# Refining a minibinder against ArfA

The target is the OmpA-like domain of peptidoglycan-binding protein ArfA from Mycobacterium tuberculosis.

Target sequence: QSAINAVTGGPIAFGNDGASLIPADYEILNRVADKLKACPDARVTINGYTDNTGSEGINIPLSAQRAKIVADYLVARGVAGDHIATVGLGSVNPIASNATPEGRAKNRRVEIVVN

Starting minibinder: MSFADKFIAYIDEHLKDDGPLVFSYDKNSSIFREFAEKLKERFELVKEFTDDNGTTWLYFRKRR

Computed backbone of the complex, before any changes:
């Protein structure tokens, strides 16, 4: 059991057309990085997702790119790179309705899973 | 349960049957290399390469 599983601060949001972090993401990621550095044995997988627009051939690579952007930021903040893996999962596992713009915005995200 | 086993269980819970997915990890990580090997047992590897920054990328799809 990892004491860190509950401490990710929520999903990391992304805009419609890219893999760029938005301003709110930086506060979350800075806190995550600080907590990961305080637990040097922690390992994380970073799971990237899209909304349901676009093809699987576009969404899978995009989700992987989103996860990698988050991973690179954490490394830049001092998290050990060999403790991080990324997974691009595309449009599976929506957390909100893909029928609305607001739901799609919630689905365009990265989730950090600590082991 | 090993870290790799927990990872596979997570993937099974969240992924549609048999992929597709993309996985990446630092080439020097023996732990995540084990994850990669378990993924190769579960999914069909389409492409594998290590980029200039030392990140290994694996592209998977459903087995045929």
């Amino acid at each position: 059991q990892s004491a860190i599983n509950a401490v990710t601060g929520g999903p990391i949001a992304f805009g419609n057309d890219g893999a760029s972090l938005i301003p709110a993401d930086y506060e979350i990621l800075n806190r995550v990085a600080d907590k990961l550095k305080a637990c040097p044995d922690a390992r994380v997988t970073i799971n990237g997702y899209t909304d349901n627009t676009g093809s699987e051939g576009i969404n899978i690579p995009l989700s992987a790119q989103r996860a990698k952007i988050v991973a690179d930021y954490l490394v830049a903040r001092g998290v050990a790179g060999d403790h991080i893996a990324t997974v691009g999962l595309g449009s599976v596992n929506p957390i909100a309705s893909n029928a609305t713009p607001e739901g799609r915005a919630k689905n365009r995200r990265v989730e950090i899973v600590v082991n | 349960m090993s870290f790799a086993d927990k990872f596979i269980a997570y993937i099974d819970e969240h992924l549609k049957d048999d992929g597709p997915l993309v996985f990446s990890y630092d080439k020097n990580s023996s732990i995540f290399r084990e994850f990669a090997e378990k993924l190769k047992e579960r999914f069909e590897l389409v492409k594998e390469f290590t980029d200039d920054n030392g990140t290994t990328w694996l592209y998977f799809r459903k087995r045929r």

Every structure and binding outcome here is a computed prediction, and nothing has been measured.

## Candidate 1: F32T

F32T replaces Phe32, in the binder's second helix, which rests against ArfA's Thr45, His83, Ile84 and Ala85. Relative to the starting design, our first incumbent, the substitution is predicted to be highly detrimental to binding.

The candidate cannot be placed on the target with confidence. A small, polar threonine probably cannot cover the surface that the ring does.

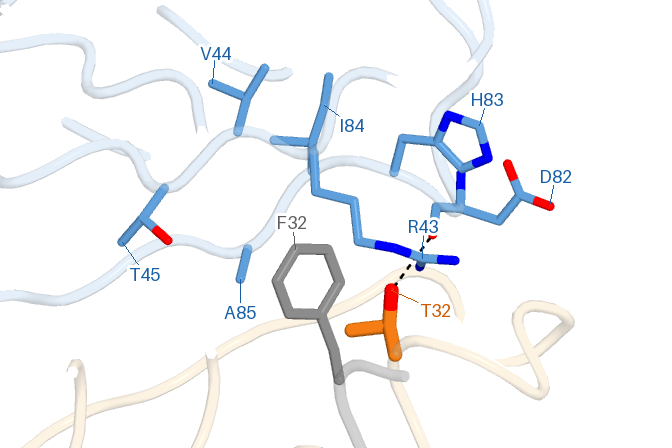
F32T near ArfA's Thr45, His83, Ile84 and Ala85, with the old side chain gray, the new one orange and target residues blue. Throughout, dashed lines are the polar contacts of just the one model drawn; only those that persist from model to model count as bonds in the text.

## Candidate 2: K6D, L15Y and L21I

The binder's Lys6, in the first helix, grazes target Gln1. Its loop residue Leu15 lies against ArfA's Leu89 and Val92, while first-strand Leu21 brushes target Ile60 and Val87 through Leu89. Under K6D, L15Y and L21I, the interface is expected to become much weaker.

Asp6 hydrogen-bonds to target Ser2, Tyr15 keeps only Val92, and Ile21 remains marginal. The binder's Pro20 and Asp26 also lose their packing, suggesting a wider shift that cannot be pinned on one substitution.

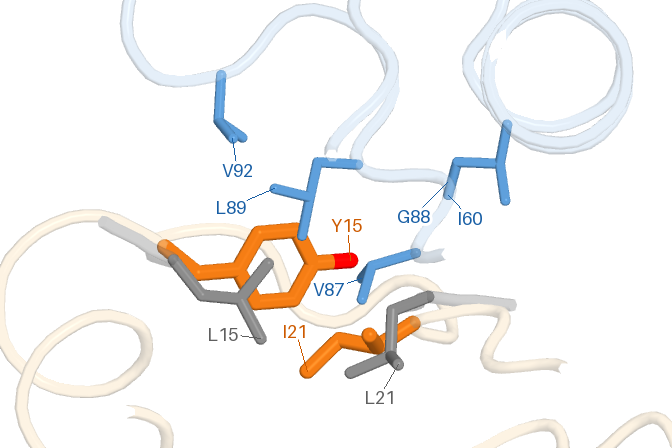
L15Y and L21I beside target Ile60, Val87, Leu89 and Val92.

## Candidate 3: H14S

H14S shrinks a first-helix histidine that leans on ArfA's Asn93. This variant is predicted to be a stronger binder than the incumbent, and it takes over.

Ser14 hydrogen-bonds to Asn93, as the binder's Tyr10 now does too. A small hydroxyl side chain may suit that loop's amide better than a bulky ring.

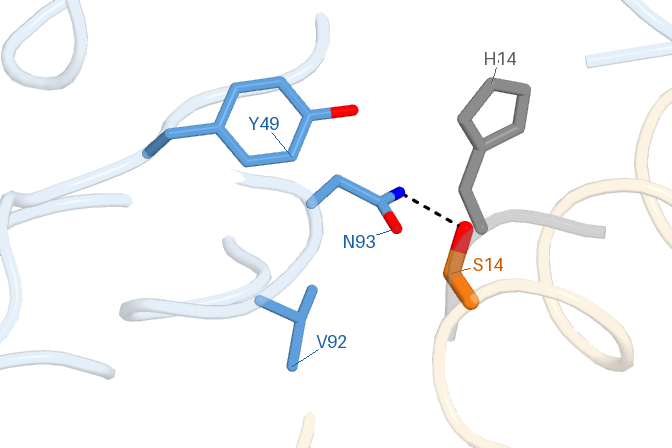
H14S with target Tyr49, Val92 and Asn93.

## Candidate 4: Y10F, P20V, I31F and L58V

Tyr10 hydrogen-bonds to ArfA's Tyr49 and Asn93, first-strand Pro20 meets target Glu56 and Ile60, and second-helix Ile31 touches target Arg43. Leu58, in the binder's third strand, has no lasting contact. What Y10F, P20V, I31F and L58V do, basically, is boost predicted binding, so all four carry forward.

Phe10 trades hydrogen bonds for packing against target Ile4, Leu89 and Asn93. Val20 keeps Glu56, Phe31 keeps Arg43, and Val58 stays off the interface. Extra nonpolar contact and valine's preference for strands may help, though no substitution is isolated.

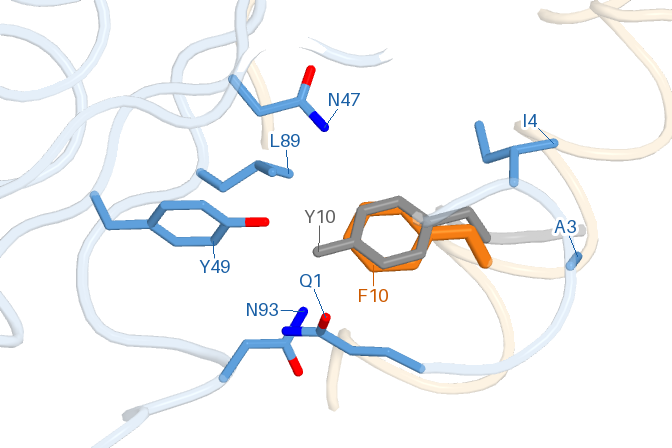
Y10F among target Ile4, Tyr49, Leu89 and Asn93.

## Candidate 5: D26N, N53R and T56V

First-strand Asp26 sits against ArfA's Asp82, while the binder's Asn53, in a loop, and Thr56, in the third strand, make no consistent contact. Together, D26N, N53R and T56V are predicted to be neutral for binding, and the incumbent stays.

Asn26 only skims the target. Arg53 forms a salt bridge with ArfA's Asp72 but also approaches its positive Lys68, so attraction and repulsion may cancel.

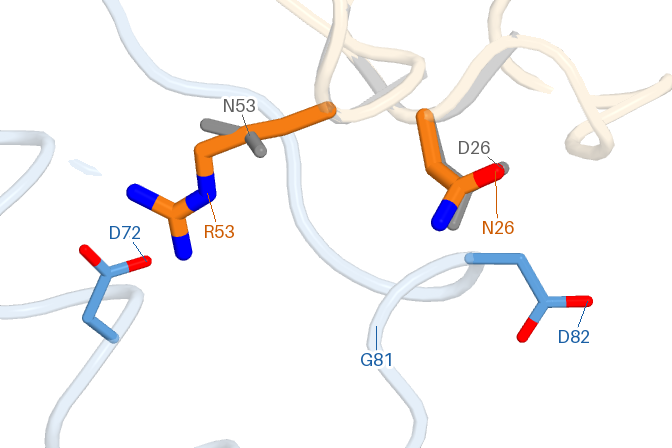
D26N and N53R with target Asp72, Gly81 and Asp82.

## Candidate 6: F3Q

F3Q removes a first-helix ring that spans ArfA's Arg43, Val44, Thr45, Val114 and Asn115. Under this substitution, the modelled interface becomes slightly weaker.

Gln3 retains only Asn115. The ring's broad coverage probably contributes, but only modestly.

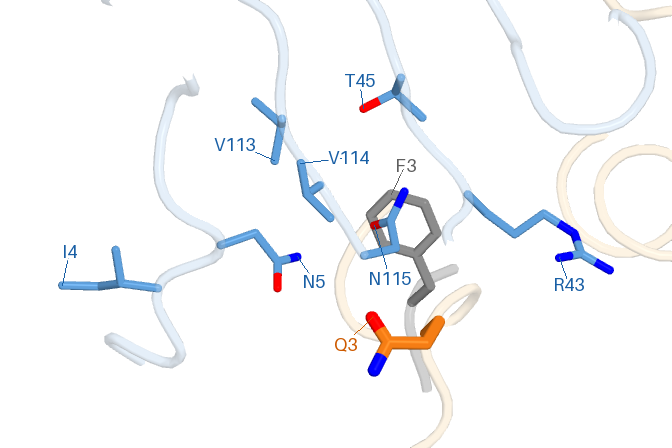
F3Q near target Arg43, Thr45, Val114 and Asn115.

## Candidate 7: S29K

S29K changes a loop serine that nestles against ArfA's Asp82 and hydrogen-bonds to its backbone. The variant is computed to be a far weaker binder than the incumbent.

Lys29 still touches Asp82, but the hydrogen bond disappears and no salt bridge replaces it. The binder's Asp26 loses Asp82 as well. A close fit seems to matter more here than an opposite charge.

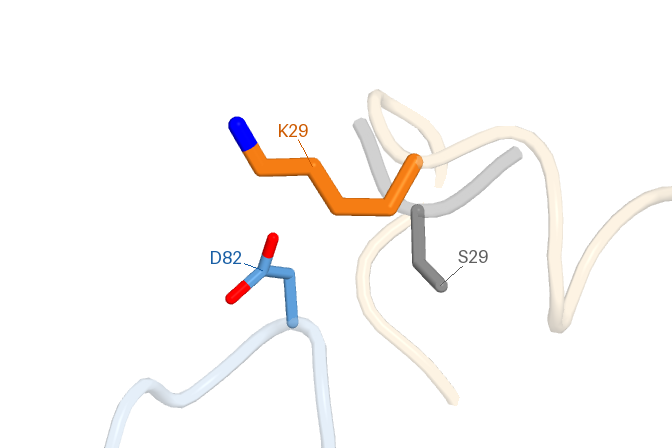
S29K beside target Asp82.

## Candidate 8: F3W, L15I and F32V

Phe3 covers the patch around ArfA's Thr45 and Asn115, Leu15 touches target Val92, and Phe32 meets target Arg43 and His83 through Ala85. The predicted effect of F3W, L15I and F32V is to reduce binding sharply.

Trp3 adds a hydrogen bond to Asn115 and Ile15 keeps Val92, but Val32 reaches only His83 and Ala85. Given F32T, losing the Phe32 ring is a plausible cause, though the other substitutions may contribute.

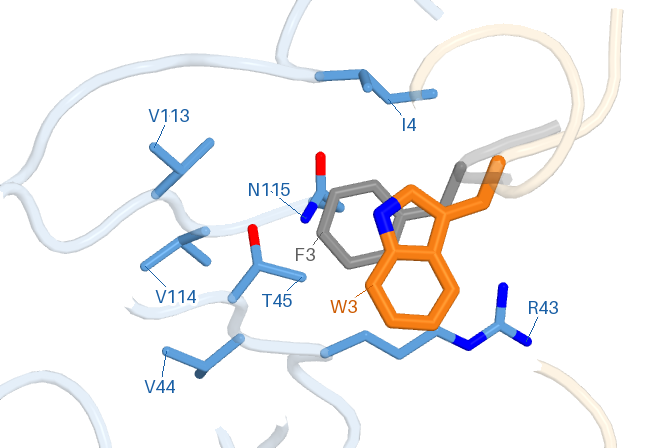
F3W with target Arg43, Thr45 and Asn115.

## Candidate 9: F23I

F23I alters a first-strand residue lying across ArfA's Ala85 and Val87. The substitution is expected to be neutral for binding and is not kept.

Ile23 holds Val87, while the binder's Tyr25 picks up Ala85. That compensation may explain why this ring is dispensable.

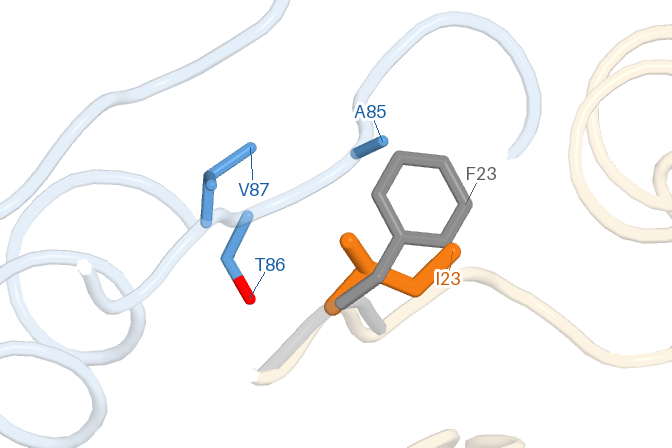
F23I beside target Ala85, Thr86 and Val87.

## Candidate 10: F3P, K6R and F23V

Phe3 reaches from ArfA's Arg43 across to its Asn115, Lys6 touches target Ala3, and Phe23 covers target Ala85 and Val87. With F3P, K6R and F23V, the interface is predicted to weaken.

Pro3 keeps only Asn115, Val23 keeps only Val87, and Arg6 makes glancing contact. Shrinking two aromatic side chains together may cost too much packing, and proline could also alter the start of the helix.

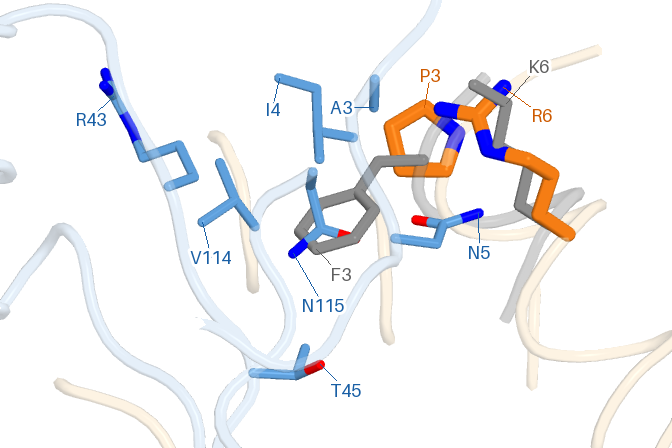
F3P and K6R near target Ala3, Asn5, Arg43 and Asn115.

## Candidate 11: I8V, L15V and V22I

First-helix Ile8 has no regular partner, and Leu15 touches target Val92. First-strand Val22 fits against ArfA's Ile60 and Ala64 and pairs backbone to backbone with its Gly88. The I8V, L15V and V22I variant is predicted to bind slightly more strongly, and becomes the incumbent.

Ile22 preserves the same contacts, Val15 just brushes target Leu89, and Val8 remains uninvolved. Elsewhere, binder Phe7, Val20 and Leu21 gain target Thr45, Ile60 and Val87 respectively, while Phe3 loses much of its patch. The small gain may reflect this resettling.

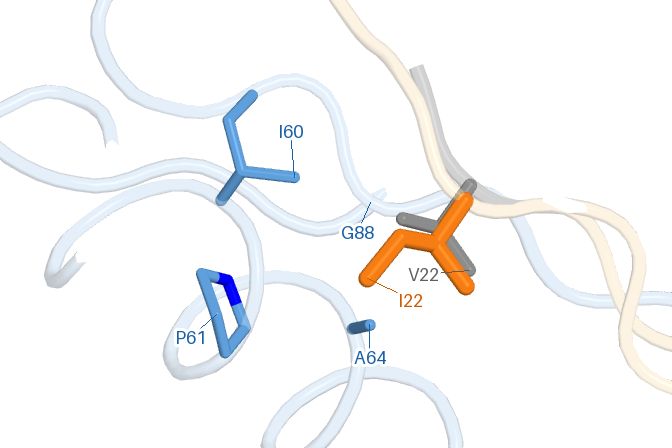
V22I with target Ile60, Pro61, Ala64 and Gly88.

## Candidate 12: I11V, G19H and S29N

First-helix Ile11 grazes ArfA's Val87 and Leu89, first-strand Gly19 skims target Glu56, and Ser29 bonds to the backbone of target Asp82. Together, I11V, G19H and S29N are predicted to be very detrimental to binding.

Asn29 keeps the hydrogen bond, and Val11 falls out of contact. His19 settles on target Glu56 and Ile60, both of which binder Val20 loses. Histidine may be displacing its neighbor, or asparagine may fit the loop poorly.

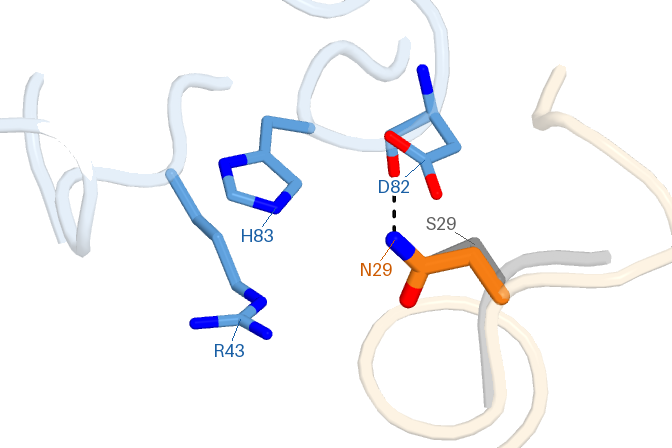
S29N near target Arg43, Asp82 and His83.

## Candidate 13: I11V

I11V now comes alone, trimming the side chain at the edge of ArfA's Val87 and Leu89. The modelled interface becomes neither stronger nor weaker, so Ile11 stays.

Val11 gives up those faint contacts at no apparent cost. This points to G19H, S29N or the combination as the source of the previous candidate's drop.

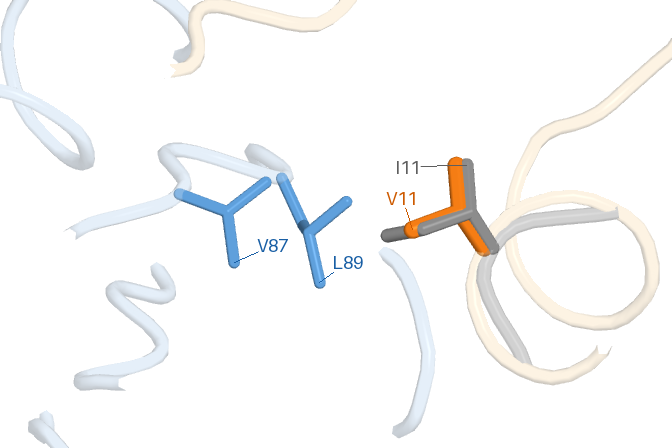
I11V beside target Val87 and Leu89.

## Candidate 14: I22V

I22V restores valine where Ile22 meets ArfA's Ile60 and Ala64 and the backbone of its Gly88. In predicted binding, this variant is about the same as the incumbent, which remains in place.

Val22 loses Ile60 but keeps Ala64 and the backbone bond. Either branched side chain seems adequate, so V22I alone is unlikely to explain candidate 11's slight gain.

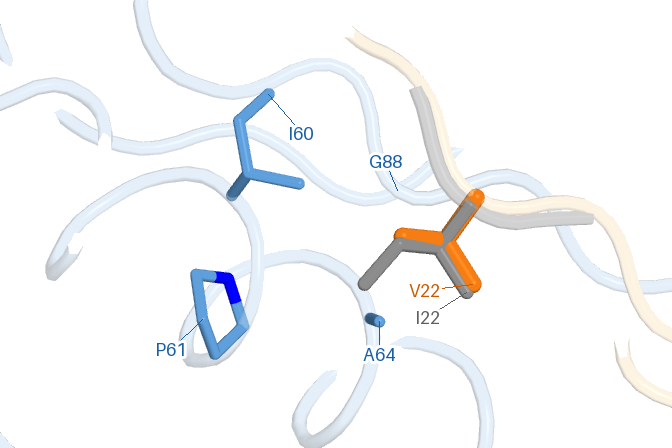
I22V with target Ile60, Ala64 and Gly88.

## Candidate 15: F3T, F7Q, F10Y and T55Q

Along the binder's first helix, Phe3 touches target Asn115, Phe7 covers target Thr45 and Val87, and Phe10 meets target Asn47 and Leu89. Third-strand Thr55 brushes ArfA's Lys68. What F3T, F7Q, F10Y and T55Q do is reduce predicted binding.

Gln7 hydrogen-bonds to target Thr45, and Tyr10 to target Tyr49 and Asn93. Thr3 touches target Ile4 and Asn115, and Gln55 leans on Lys68. The new bonds probably fail to repay the lost nonpolar packing, since polar groups must shed water to form them.

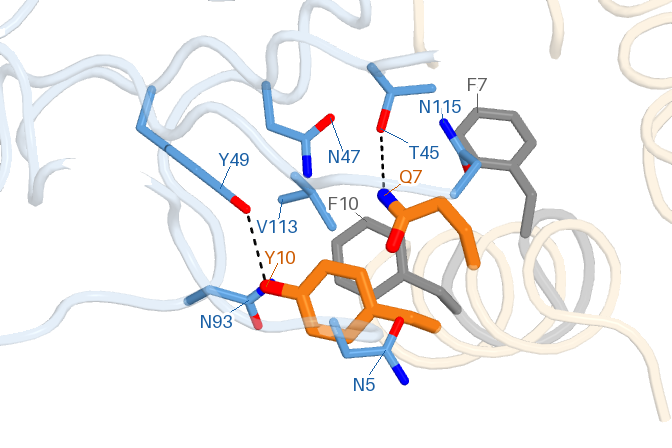
F10Y and F7Q among target Thr45, Tyr49, Asn93 and Val113.

## Candidate 16: I11W

I11W puts tryptophan where Ile11 lightly touches ArfA's Val87 and Leu89. Relative to the incumbent, it is expected to be strongly detrimental to binding.

Trp11 presses against target Thr45, Val87 and Leu89 and hydrogen-bonds to target Asn47. However, binder Phe7 loses Val87, Phe10 loses Leu89, and Val20 loses target Ile60. The large ring appears to gain its contacts by crowding out others.

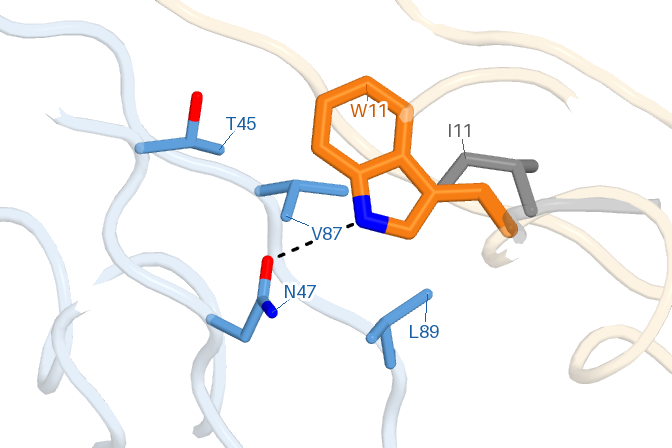
I11W with target Thr45, Asn47, Val87 and Leu89.

## Candidate 17: F3T, I11M, V20K and L21H

Phe3 meets ArfA's Asn115, and Ile11 skims its Val87 and Leu89. Val20 rests on target Glu56 and Ile60, and Leu21 on Val87. Under F3T, I11M, V20K and L21H, the interface is predicted to become weaker.

Thr3 keeps Asn115, Met11 engages Val87 and Leu89, and His21 contacts Ile60 and bonds to Leu89's backbone. Lys20 only grazes Ile60, forming no salt bridge with Glu56. A more polar strand may be the problem, but the effects cannot be separated.

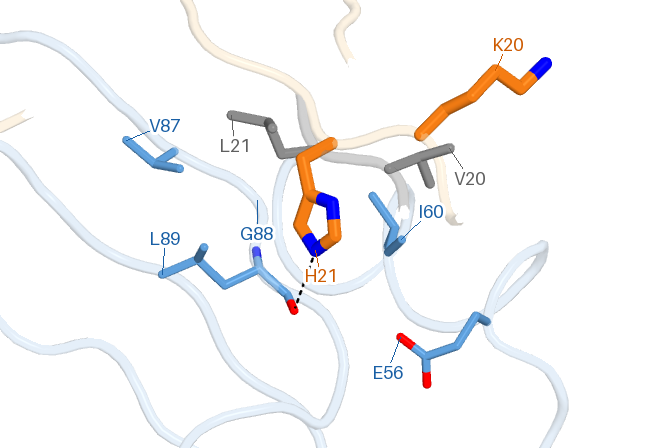
L21H and V20K near target Glu56, Ile60, Val87 and Leu89.

## The final design

Candidate 11 is the best overall, carrying I8V, Y10F, H14S, L15V, P20V, V22I, I31F and L58V. It is predicted to bind far better than the start, with a confidently modelled interface.

Final sequence: MSFADKFVAFIDESVKDDGVLIFSYDKNSSFFREFAEKLKERFELVKEFTDDNGTTWVYFRKRR

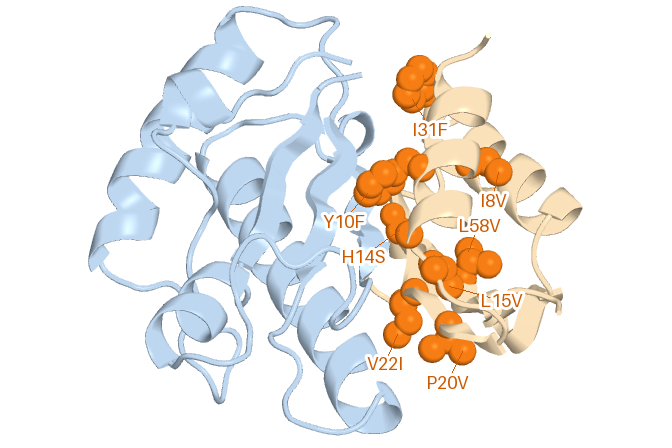
The final complex, with ArfA pale blue, the binder pale orange and side chains that differ from the start as orange spheres.

## What ArfA wants from a binder

The predictions favor a binder strand that pairs with ArfA's own, with Ile22 and Ser24 making backbone hydrogen bonds to target Gly88 and Thr86. Binder positions 20 to 23 suit nonpolar side chains, with valine or isoleucine at 22 and phenylalanine or isoleucine at 23.

Aromatic rings from the helices cover the neighboring surface. The case is clearest for binder Phe32, against target His83 through Ala85, while Phe3 appears to add a little. Binder Phe7, Phe10 and Phe31 change only in groups, and Phe35 and Trp57 make contacts but go untested. Small polar residues are favored at the target's Asn93 and Asp82, which binder Ser14 and Ser29 meet with hydrogen bonds.

The predictions argue against shrinking binder Phe32, putting lysine at 29 or tryptophan at 11, and, less certainly, making the first helix's contact face or the first strand more polar. A new contact is worth judging by what it displaces.